# Substitutions in a nanobody against a DUF1496 domain-containing protein

The surface covered by the starting nanobody was part oily and part charged. Leucines and a tyrosine on and beside the target's strands formed a hydrophobic patch, bordered by glutamates, a short acidic helix and flexible-looking loops. The target was a DUF1496 domain-containing protein from Burkholderiales, and the sequence used may be one domain of it.

Target sequence: MPEGPLQVGAPDPERETSPILDEDEMEDIEPAGPGGSCQFNGVVFRLGDYVLSGSELLRCETPGVWVREGELRTDRLGRS

Starting nanobody: EVQLQASGGGLVQAGGSLRLSCAASGSIDADILWAWYRQSPGKERELVAKSGGESTHLADSVKGRFTISNDAAKNTVDLQMNSLKPEDTAVYYCNARLFYLRSGNDYYPDVWGQGTQVTVSS

Predicted complex (target, then binder):
């Protein structure tokens, strides 16, 4: 079945989610993820992976940092 | 194969305006996340703006002066540049990330246009 990026929902404050930033905010963030990874609600993703948090697209751009890439049109992503 | 064609650059006096456009070729059945980057000689490329769906982001150095918009029906993105300053002088590059509906989620190609020179004289 065709699908877009994995929908991960909203961040749960009781679980680990790597910081979410705009691309031009990356200057001061320490990598926190193990070996080239990001976490969302305790789930590990690799560098270059995309996830959806609602309609917002995030990319694991550097270890421990999700970068906001913009919004996708949710009516195309929610169909099956 | 998708290709991007950028246009609209040129020479303008400080305080002037230019409008850059970038169009994707062909029939595209994907969502497109657009970005504009710029690069001055001897400096690293920097983000200027992003646009996707109804979301936009502008770099702090251009907020209030530049506006980004996309037209999903035409598969284009525009960057309206007002109140231009000499420090805006750079080669401007458009970028598109294409999100196709496919099995799995690992085909999100990144496409770049050719640079467009913008020169702002004092």
């Amino acid at each position: 079945m065709p699908e877009g990026p994995l929908q991960v929902g909203a961040p749960d404050p009781e679980r680990e989610t790597s910081p979410i930033l705009d691309e031009d905010e990356m200057e001061d963030i320490e990598p926190a993820g193990p070996g080239g990874s990001c976490q969302f609600n305790g789930v590990v993703f690799r560098l270059g992976d995309y996830v959806l948090s609602g309609s917002e697209l995030l990319r694991c751009e550097t270890p421990g940092v999700w970068v906001r890439e913009g919004e996708l049109r949710t009516d195309r992503l929610g169909r099956s | 194969e998708v290709q991007l064609q950028a246009s609209g650059g040129g020479l303008v006096q400080a305080g002037g305006s230019l409008r850059l456009s970038c169009a994707a070729s062909g029939s595209i059945d994907a969502d497109i996340l657009w970005a504009w980057y710029r690069q001055s000689p001897g400096k690293e490329r920097e983000l200027v703006a992003k646009s996707g769906g109804e979301s936009t982001h502008l770099a702090d150095s251009v907020k209030g002066r530049f506006t980004i918009s996309n037209d999903a029906a035409k598969n284009t993105v525009d960057l309206q540049m007002n109140s231009l300053k000499p420090e805006d002088t750079a080669v401007y590059y458009c970028n598109a990330r294409l999100f196709y509906l496919r099995s799995g989620n690992d085909y999100y190609p990144d496409v770049w246009g050719q640079g467009t020179q913008v020169t702002v004289s004092s």

All structures and binding effects described here were predicted by a model, and none was measured experimentally. Residues are numbered sequentially along each chain, without an antibody numbering scheme. Each candidate carried substitutions in the nanobody and was compared with the running best, initially the starting design.

## Serine 55 to threonine and arginine 97 to threonine

Ser55 in CDR2 rested against target Glu71. Arg97 in CDR3 formed a salt bridge with target Glu69, while lying near the like-charged target Arg59.

Predicted binding was weaker, and the model could not place the candidate reliably. Removing a positive charge beside a glutamate may have hurt, but the two substitutions could not be separated.

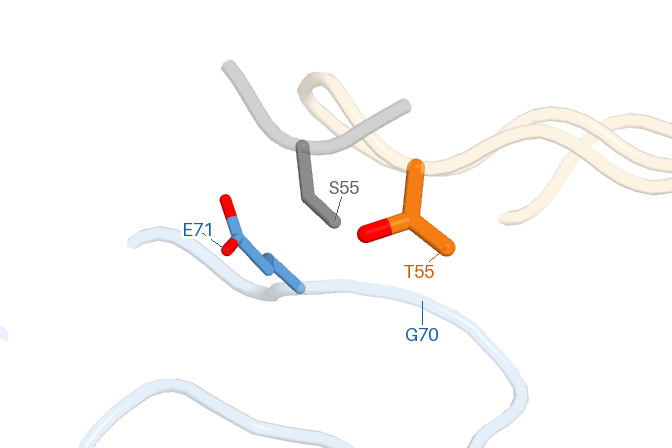
Serine 55 to threonine beside target Gly70 and Glu71, with the old side chain gray, the new one orange and target residues blue. Here and below, any dashes link polar atoms that lie close in one sampled model; only those that persist from model to model count as bonds in the text.

## Glycine 53 to asparagine and tyrosine 100 to phenylalanine

Gly53 in CDR2 only grazed target Glu71, and Tyr100 in CDR3 had no consistent partner.

The calculation favored the pair, which became the running best. Asn53 lay against target Glu71 and Arg73 and made a backbone-to-backbone hydrogen bond with Glu71. Nearby, Ser55 also bonded to that backbone, and Asp31 reached target Arg73. Phe100 stayed clear of the target, so better pairing along the target's strand was the likelier explanation, though neither substitution was tested alone.

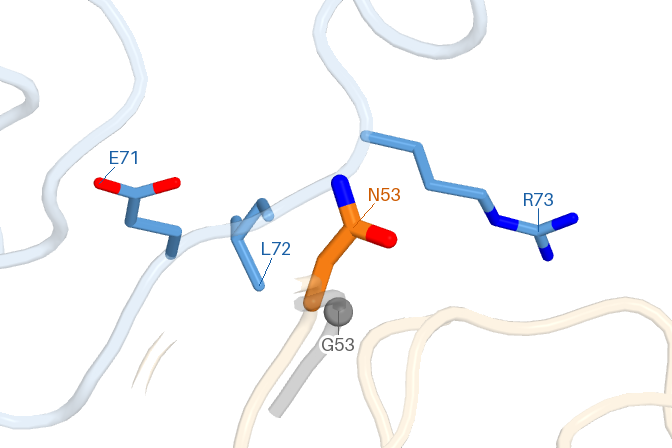
Glycine 53 to asparagine, with target Glu71, Leu72 and Arg73.

## Aspartate 31 to tryptophan and glycine 104 to phenylalanine

Asp31 in CDR1 touched target Leu72 and Arg73, hydrogen-bonded to the Arg73 backbone, and formed salt bridges with target Arg73 and Arg76. Gly104 in CDR3 brushed target Met1 and Pro2.

Predicted binding was far weaker, with no dependable pose. An indole ring may have been too large for this polar site, although the phenylalanine could also have contributed.

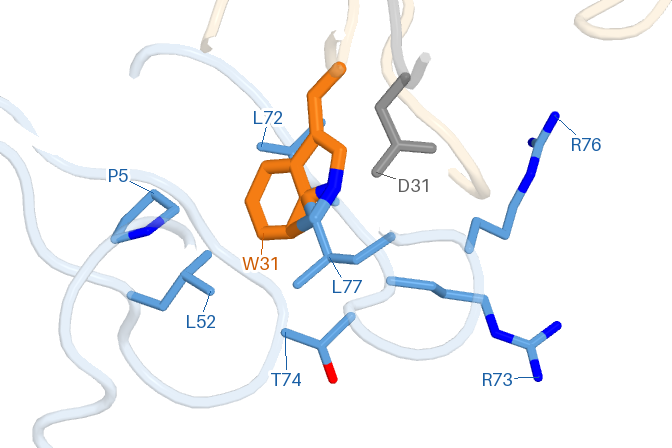
Aspartate 31 to tryptophan, with target residues including Leu72, Arg73 and Arg76.

## Histidine 57 to lysine and aspartate 106 to tryptophan

His57 in CDR2 sat against target Asp22 and Asp24, hydrogen-bonding to the latter. Asp106 in CDR3 touched target Glu3 and bonded to the backbone of target Gly4.

This combination was computed to be highly unfavorable, and its placement was uncertain. Lysine might seem suited to acidic neighbors, but a flexible amine cannot reproduce the geometry of a histidine ring. Either substitution could have been responsible.

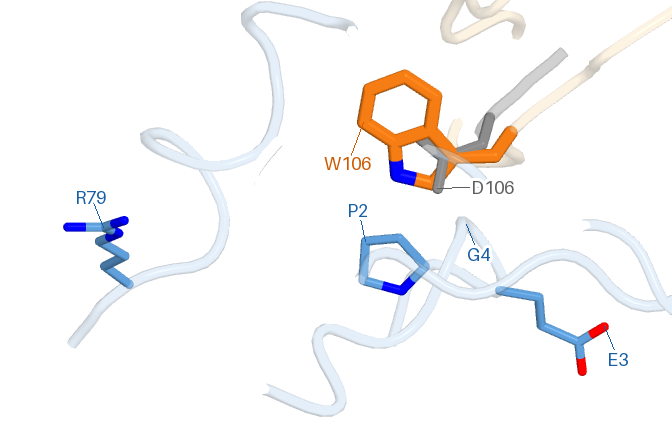
Aspartate 106 to tryptophan, with target Pro2, Glu3, Gly4 and Arg79.

## Aspartate 31 to glutamine and glycine 52 to leucine

Asp31 still held its salt bridges to target Arg73 and Arg76, while Gly52 in CDR2 scarcely met target Glu71.

Together the substitutions were predicted to strengthen binding, and both were carried forward. The pose shifted, and the nanobody's new Leu52 settled against target Leu57, Gly70 and Leu72. Gln31 gave up the salt bridges but kept the packing and backbone hydrogen bond, and the nanobody's Glu54 now paired with target Arg73. Leu33 drew away from target Gly70 and Leu72, and Tyr37 lost its bond to target Glu23. Covering the hydrophobic patch with a leucine plausibly outweighed these losses.

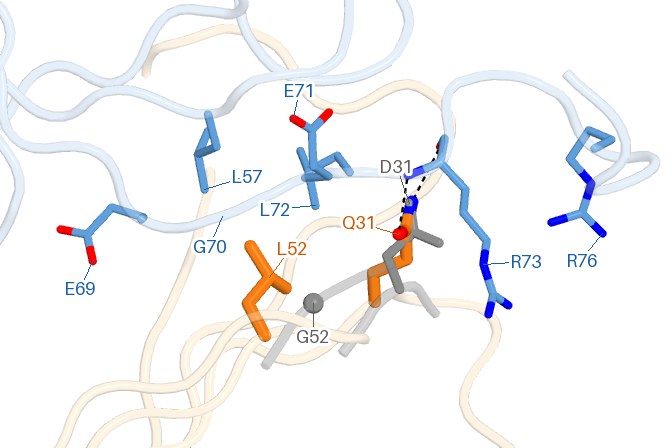
Aspartate 31 to glutamine and glycine 52 to leucine, with target Leu57, Glu69 through Arg73, and Arg76.

## Leucine 33 to aspartate and serine 55 to threonine

Leu33 in CDR1 leaned on target Glu69, and Ser55 lightly touched target Glu69 through Glu71.

The calculation disfavored this candidate. Thr55 gained contact with target Gly70, but Asp33 put a negative charge close to target Glu69. Repulsion was a reasonable explanation, although threonine 55 had now appeared in two disfavored pairs and could not be cleared.

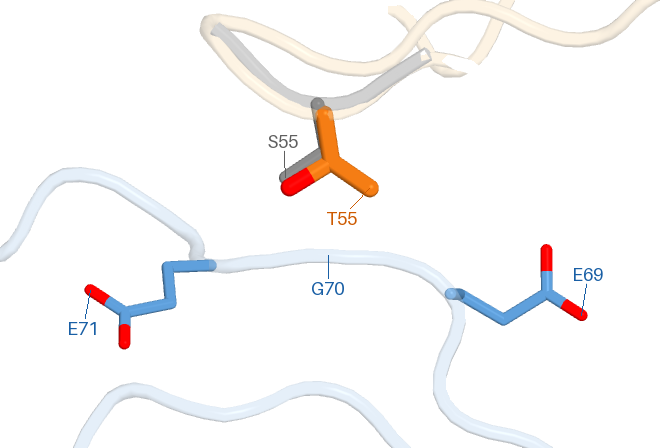
Serine 55 to threonine, with target Glu69, Gly70 and Glu71.

## Histidine 57 to valine and leucine 101 to phenylalanine

His57 now rested on target Glu23 and hydrogen-bonded to target Asp24. Leu101 in CDR3 made only glancing contact with target Glu3.

Predicted binding became much weaker, and no trustworthy complex emerged. Valine's side chain cannot hydrogen-bond, so losing the link to the acidic helix was a likely cause, with the phenylalanine's share unknown.

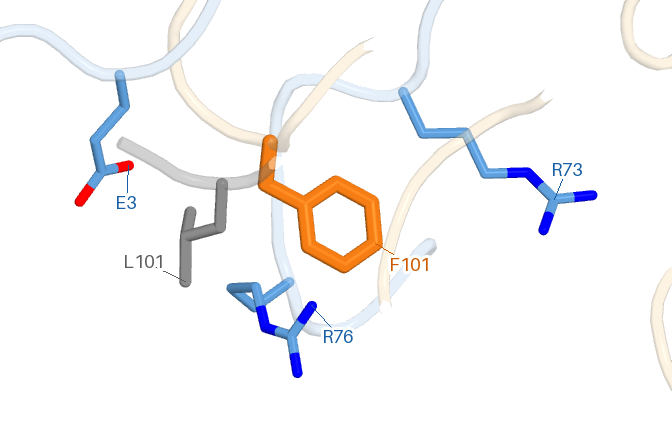
Leucine 101 to phenylalanine, overlaid on the earlier pose, with target Glu3, Arg73 and Arg76.

## Aspartate 29 to glutamate and leucine 33 to methionine

Asp29 in CDR1 had no lasting contact with the target, and Leu33 lay against target Glu69.

The pair was predicted to weaken binding. Glu29 remained unengaged and Met33 still touched target Glu69. However, the nanobody's Leu52 lost target Leu57, and Tyr108 lost a hydrogen bond to the backbone of target Tyr50. These conservative substitutions may therefore have acted indirectly, by unsettling other contacts.

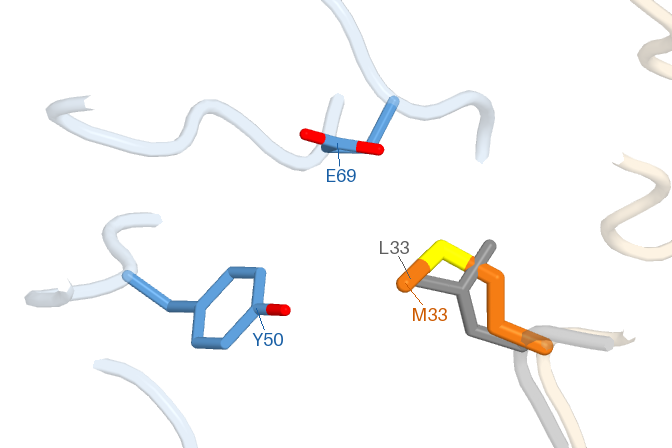
Leucine 33 to methionine, with target Tyr50 and Glu69.

## Phenylalanine 99 to glycine and glycine 104 to leucine

Phe99 in CDR3 nestled among target Pro5, Tyr50, Leu57 and Leu72. Gly104 just reached target Gly4.

Predicted binding was essentially unchanged, so the running best was kept. Neither new residue held a steady contact, and the pose moved. Arg97 traded target Tyr50 for a salt bridge with target Glu69, Lys50 bonded to the backbone of target Arg68, and Asp60 left the like-charged target Glu27. This rearrangement may have compensated for the missing ring.

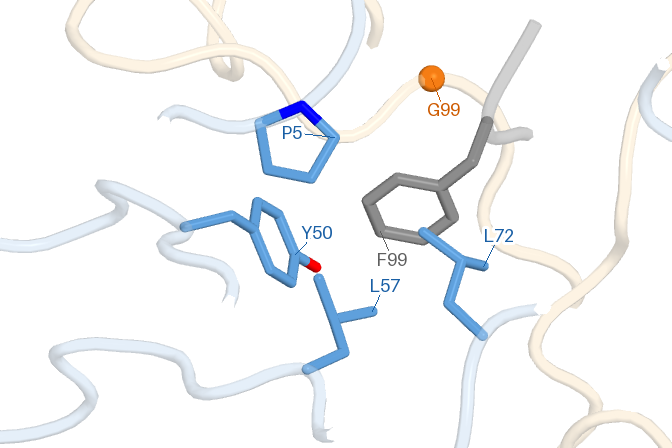
Phenylalanine 99 to glycine, with target Pro5, Tyr50, Leu57 and Leu72.

## Histidine 57 to arginine and phenylalanine 99 to tyrosine

His57 linked the nanobody to target Glu23 and Asp24, while Phe99 occupied the hydrophobic patch.

The calculation strongly disfavored the pair and gave no convincing pose. Tyrosine's hydroxyl may have fitted poorly among nonpolar groups. Still, arginine was the third replacement for His57 to accompany a large predicted loss, which suggested that positive charge could not stand in for histidine's shape.

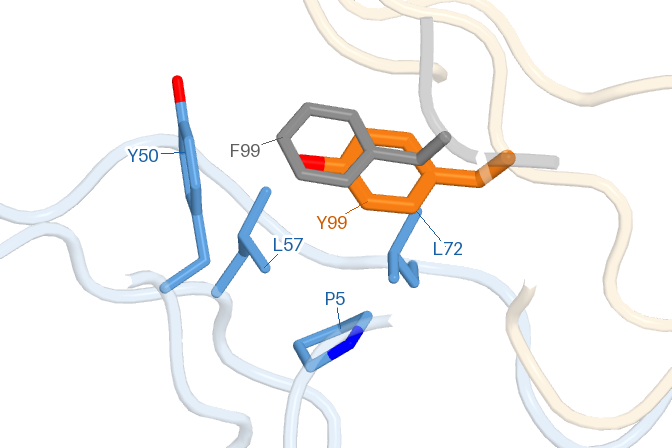
Phenylalanine 99 to tyrosine, with target Pro5, Tyr50, Leu57 and Leu72.

## Leucine 52 to asparagine and phenylalanine 99 to threonine

The nanobody's Leu52 and Phe99 both pressed on target Leu57 and Leu72.

These substitutions were predicted to weaken binding sharply, leaving the pose unresolved. Because glycine had been tolerated at position 99, the missing ring alone was an unlikely explanation. Losing the leucine, or bringing polar groups to the hydrophobic patch from both positions, probably mattered more.

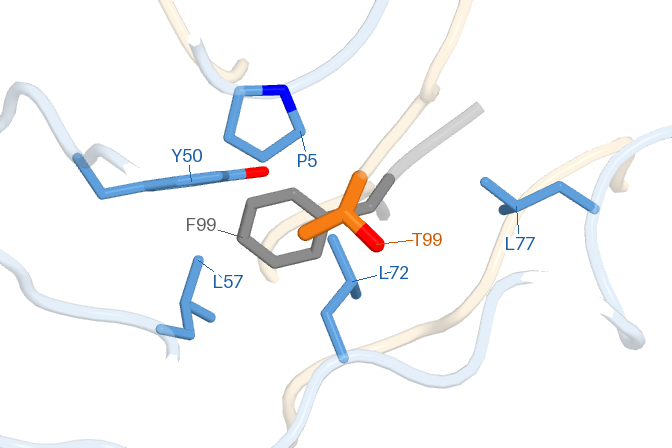
Phenylalanine 99 to threonine, with target Pro5, Tyr50, Leu57, Leu72 and Leu77.

## Serine 103 to asparagine and asparagine 105 to leucine

In CDR3, Ser103 shared a backbone hydrogen bond with target Gly4. Asn105 skimmed target Gly4, Pro5, Leu6 and Tyr50.

The computed effect was neutral, and neither substitution was retained. Asn103 only brushed target Glu3, and Leu105 found no regular partner. The original contacts apparently contributed little in this arrangement.

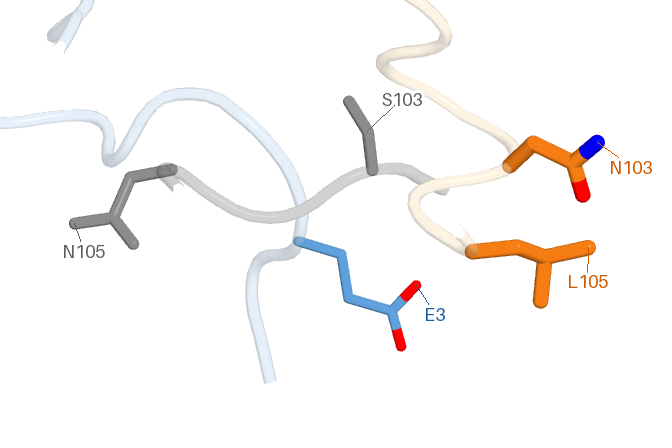
Serine 103 to asparagine and asparagine 105 to leucine near target Glu3, with the earlier nanobody overlaid on the new pose.

## Aspartate 29 to serine

Asp29 made no persistent contact with the target in the running best.

Predicted binding stayed about the same, and the aspartate was kept. Ser29 was equally unengaged, suggesting that the charge here mattered little in this pose.

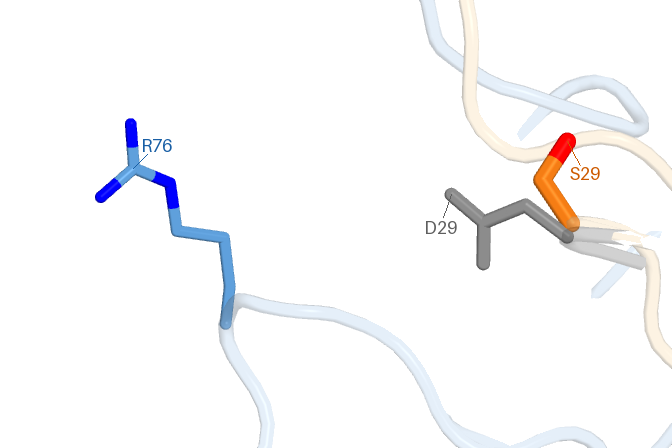
Aspartate 29 to serine, with target Arg76.

## Glutamine 31 to asparagine

Gln31 lay against target Leu72 and Arg73 and hydrogen-bonded to the Arg73 backbone.

Predicted binding was stronger, and this candidate became the running best. Asn31 bonded to the backbones of both target Arg73 and Arg76. As the pose shifted, the backbones of Ile28 and Ala30 bonded to target Arg76, and that of Asp29 to target Gly78. Leu33 left target Glu69, and Glu54 lost its salt bridge.

Here the predicted gain belonged to a single substitution. Shortening the amide side chain by one methylene probably let CDR1 draw closer to the target's C-terminal loop.

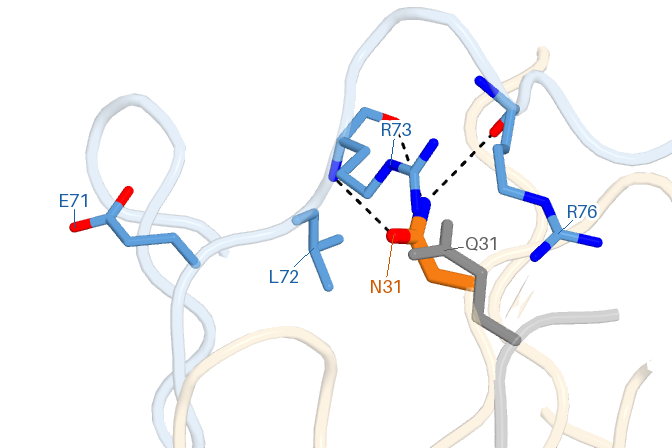
Glutamine 31 to asparagine, with target Glu71, Leu72, Arg73 and Arg76.

## Histidine 57 to tyrosine

His57 still touched target Glu23 and hydrogen-bonded to target Asp24.

This substitution was computed to be very unfavorable, and the model found no reliable placement. With nothing else changed, it showed directly how sensitive the prediction was to this position. Tyrosine also offers a ring and a hydrogen-bond donor, but its greater reach probably mismatched the acidic helix.

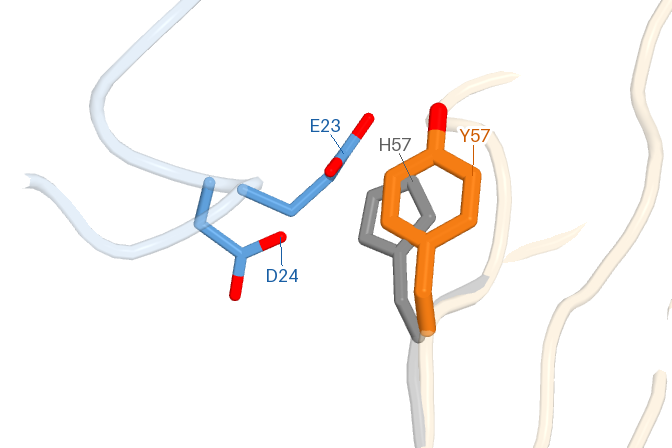
Histidine 57 to tyrosine, overlaid on the earlier pose, with target Glu23 and Asp24.

## Glycine 104 to leucine

Gly104 sat at the fringe of the interface, grazing target Glu3 and Gly4.

The calculation showed no real preference, so glycine stayed. Leu104 touched the same residues just as lightly and presumably buried little surface. Asp29 lost a salt bridge to target Arg76 and Leu101 lost target Leu72, without evident cost.

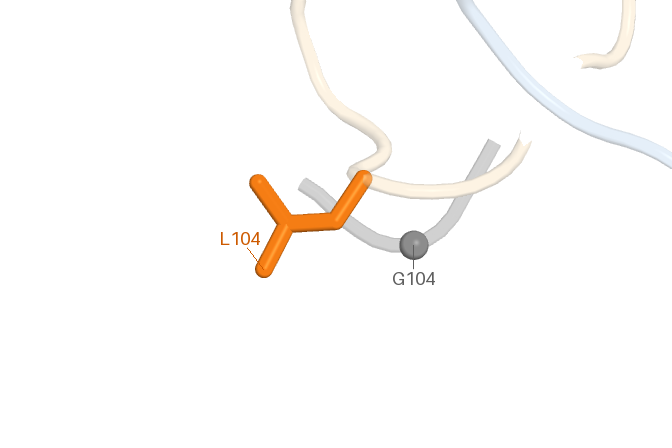
Glycine 104 to leucine, with the earlier nanobody overlaid on the new pose and no target residue close enough to draw.

## Aspartate 106 to tryptophan and tyrosine 108 to asparagine

Asp106 had only faint contact with target Met1, Pro2 and Gly4. Tyr108, also in CDR3, rested on target Gly4, Pro5 and Tyr50.

Predicted binding was far stronger, and both substitutions entered the running best. Trp106 packed against target Gly4, Pro5, Leu52, Leu72 and Leu77. Asn108 touched target Pro2 and Tyr50 and hydrogen-bonded to the target backbone from Pro2 to Gly4. The backbones of Trp106 and Tyr107 bonded to target Gly4, while Phe100 and Tyr107 met target Met1.

The indole probably filled a hydrophobic space while the loop secured the target's N-terminus, but credit belonged to the pair. Tryptophan 106 had earlier been disfavored alongside lysine 57, so that result may have reflected its partner or the different background.

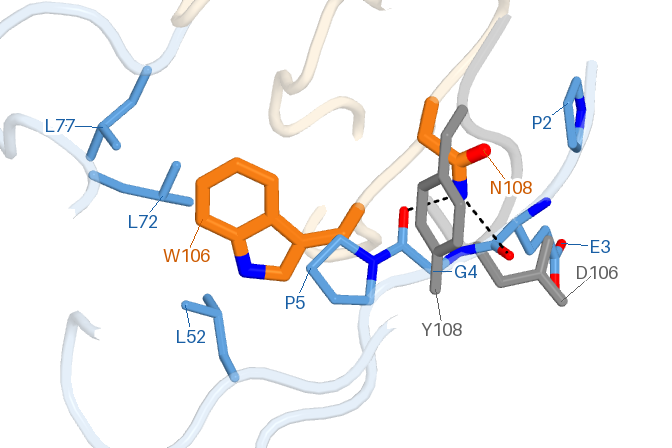
Aspartate 106 to tryptophan and tyrosine 108 to asparagine, with the earlier nanobody overlaid on the new pose, beside target Pro2 through Pro5, Leu52, Leu72 and Leu77.

## Leucine 52 to glycine and tryptophan 106 to glutamate

The nanobody's Leu52 covered target Leu57, Glu69, Gly70 and Leu72, while Trp106 bridged the target's N-terminus and its leucines.

The pair was heavily disfavored by the calculation, with no credible pose. Stripping out both hydrophobic side chains and introducing a charge probably undid the packing. Earlier designs had docked with glycine 52 and an acidic residue 106, so the later arrangement may have come to depend on that packing.

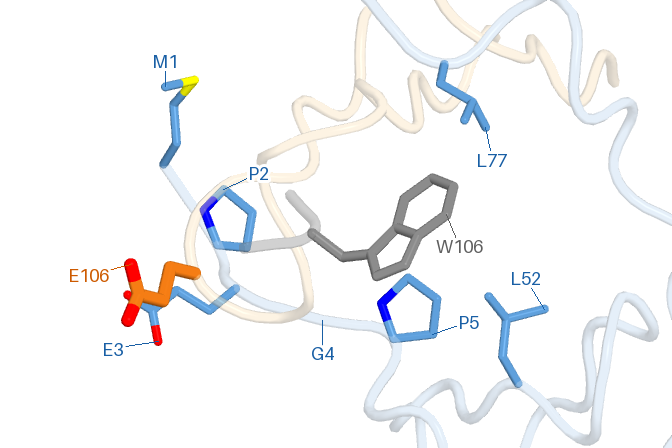
Tryptophan 106 to glutamate, overlaid on the earlier pose, with target Met1 through Pro5, Leu52 and Leu77.

## Asparagine 31 to leucine and leucine 52 to valine

Asn31 touched target Leu72 and Arg73 and bonded to the backbones of Arg73 and Arg76. The nanobody's Leu52 spanned target Leu57, Glu69, Gly70 and Leu72.

Predicted binding fell steeply, and the complex could not be modelled with confidence. Leucine lacks asparagine's hydrogen-bonding amide, and valine has less reach than leucine. Either loss could have been enough.

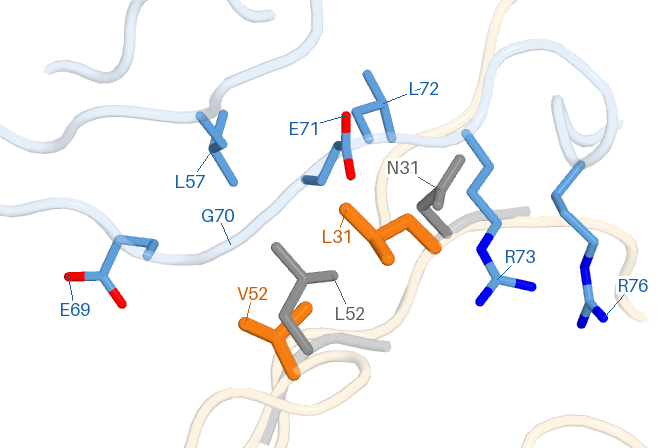
Asparagine 31 to leucine and leucine 52 to valine, with target Leu57, Glu69 through Arg73, and Arg76.

## The resulting design

The best design overall differed from the start by Asn31, Leu52, Asn53, Phe100, Trp106 and Asn108. Its predicted binding was far stronger, and its interface was modelled with confidence.

Final nanobody: EVQLQASGGGLVQAGGSLRLSCAASGSIDANILWAWYRQSPGKERELVAKSLNESTHLADSVKGRFTISNDAAKNTVDLQMNSLKPEDTAVYYCNARLFFLRSGNWYNPDVWGQGTQVTVSS

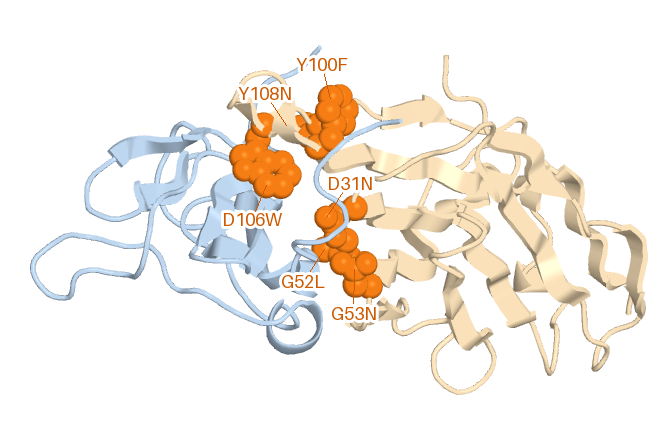
The whole final complex, with the target pale blue, the nanobody pale orange and the side chains that differ from the start as orange spheres.

## What the predictions favored for this target

The predictions favored hydrophobic cover for target Pro5, Leu52, Leu57, Leu72 and Leu77, supplied by leucine at nanobody position 52 and tryptophan at 106. Phe99 joined this cluster, though it was dispensable in one earlier pose. Around it, they favored compact amides able to reach the target's backbone: Asn31 at target Arg73 and Arg76, Asn53 at target Glu71, and Asn108 at the N-terminus. Of these gains, only that of Asn31 was isolated.

At the acidic helix, the calculation preferred histidine at nanobody position 57 to every alternative tried, and Lys50 paired with target Glu23 and Glu69. Positions 29 and 103 to 105 tolerated some substitutions without predicted benefit. The predictions argued against replacing His57, putting a negative charge beside target Glu69, placing a bulky or nonpolar side chain at 31, and making 52 smaller or polar, although most of those warnings rested on paired substitutions.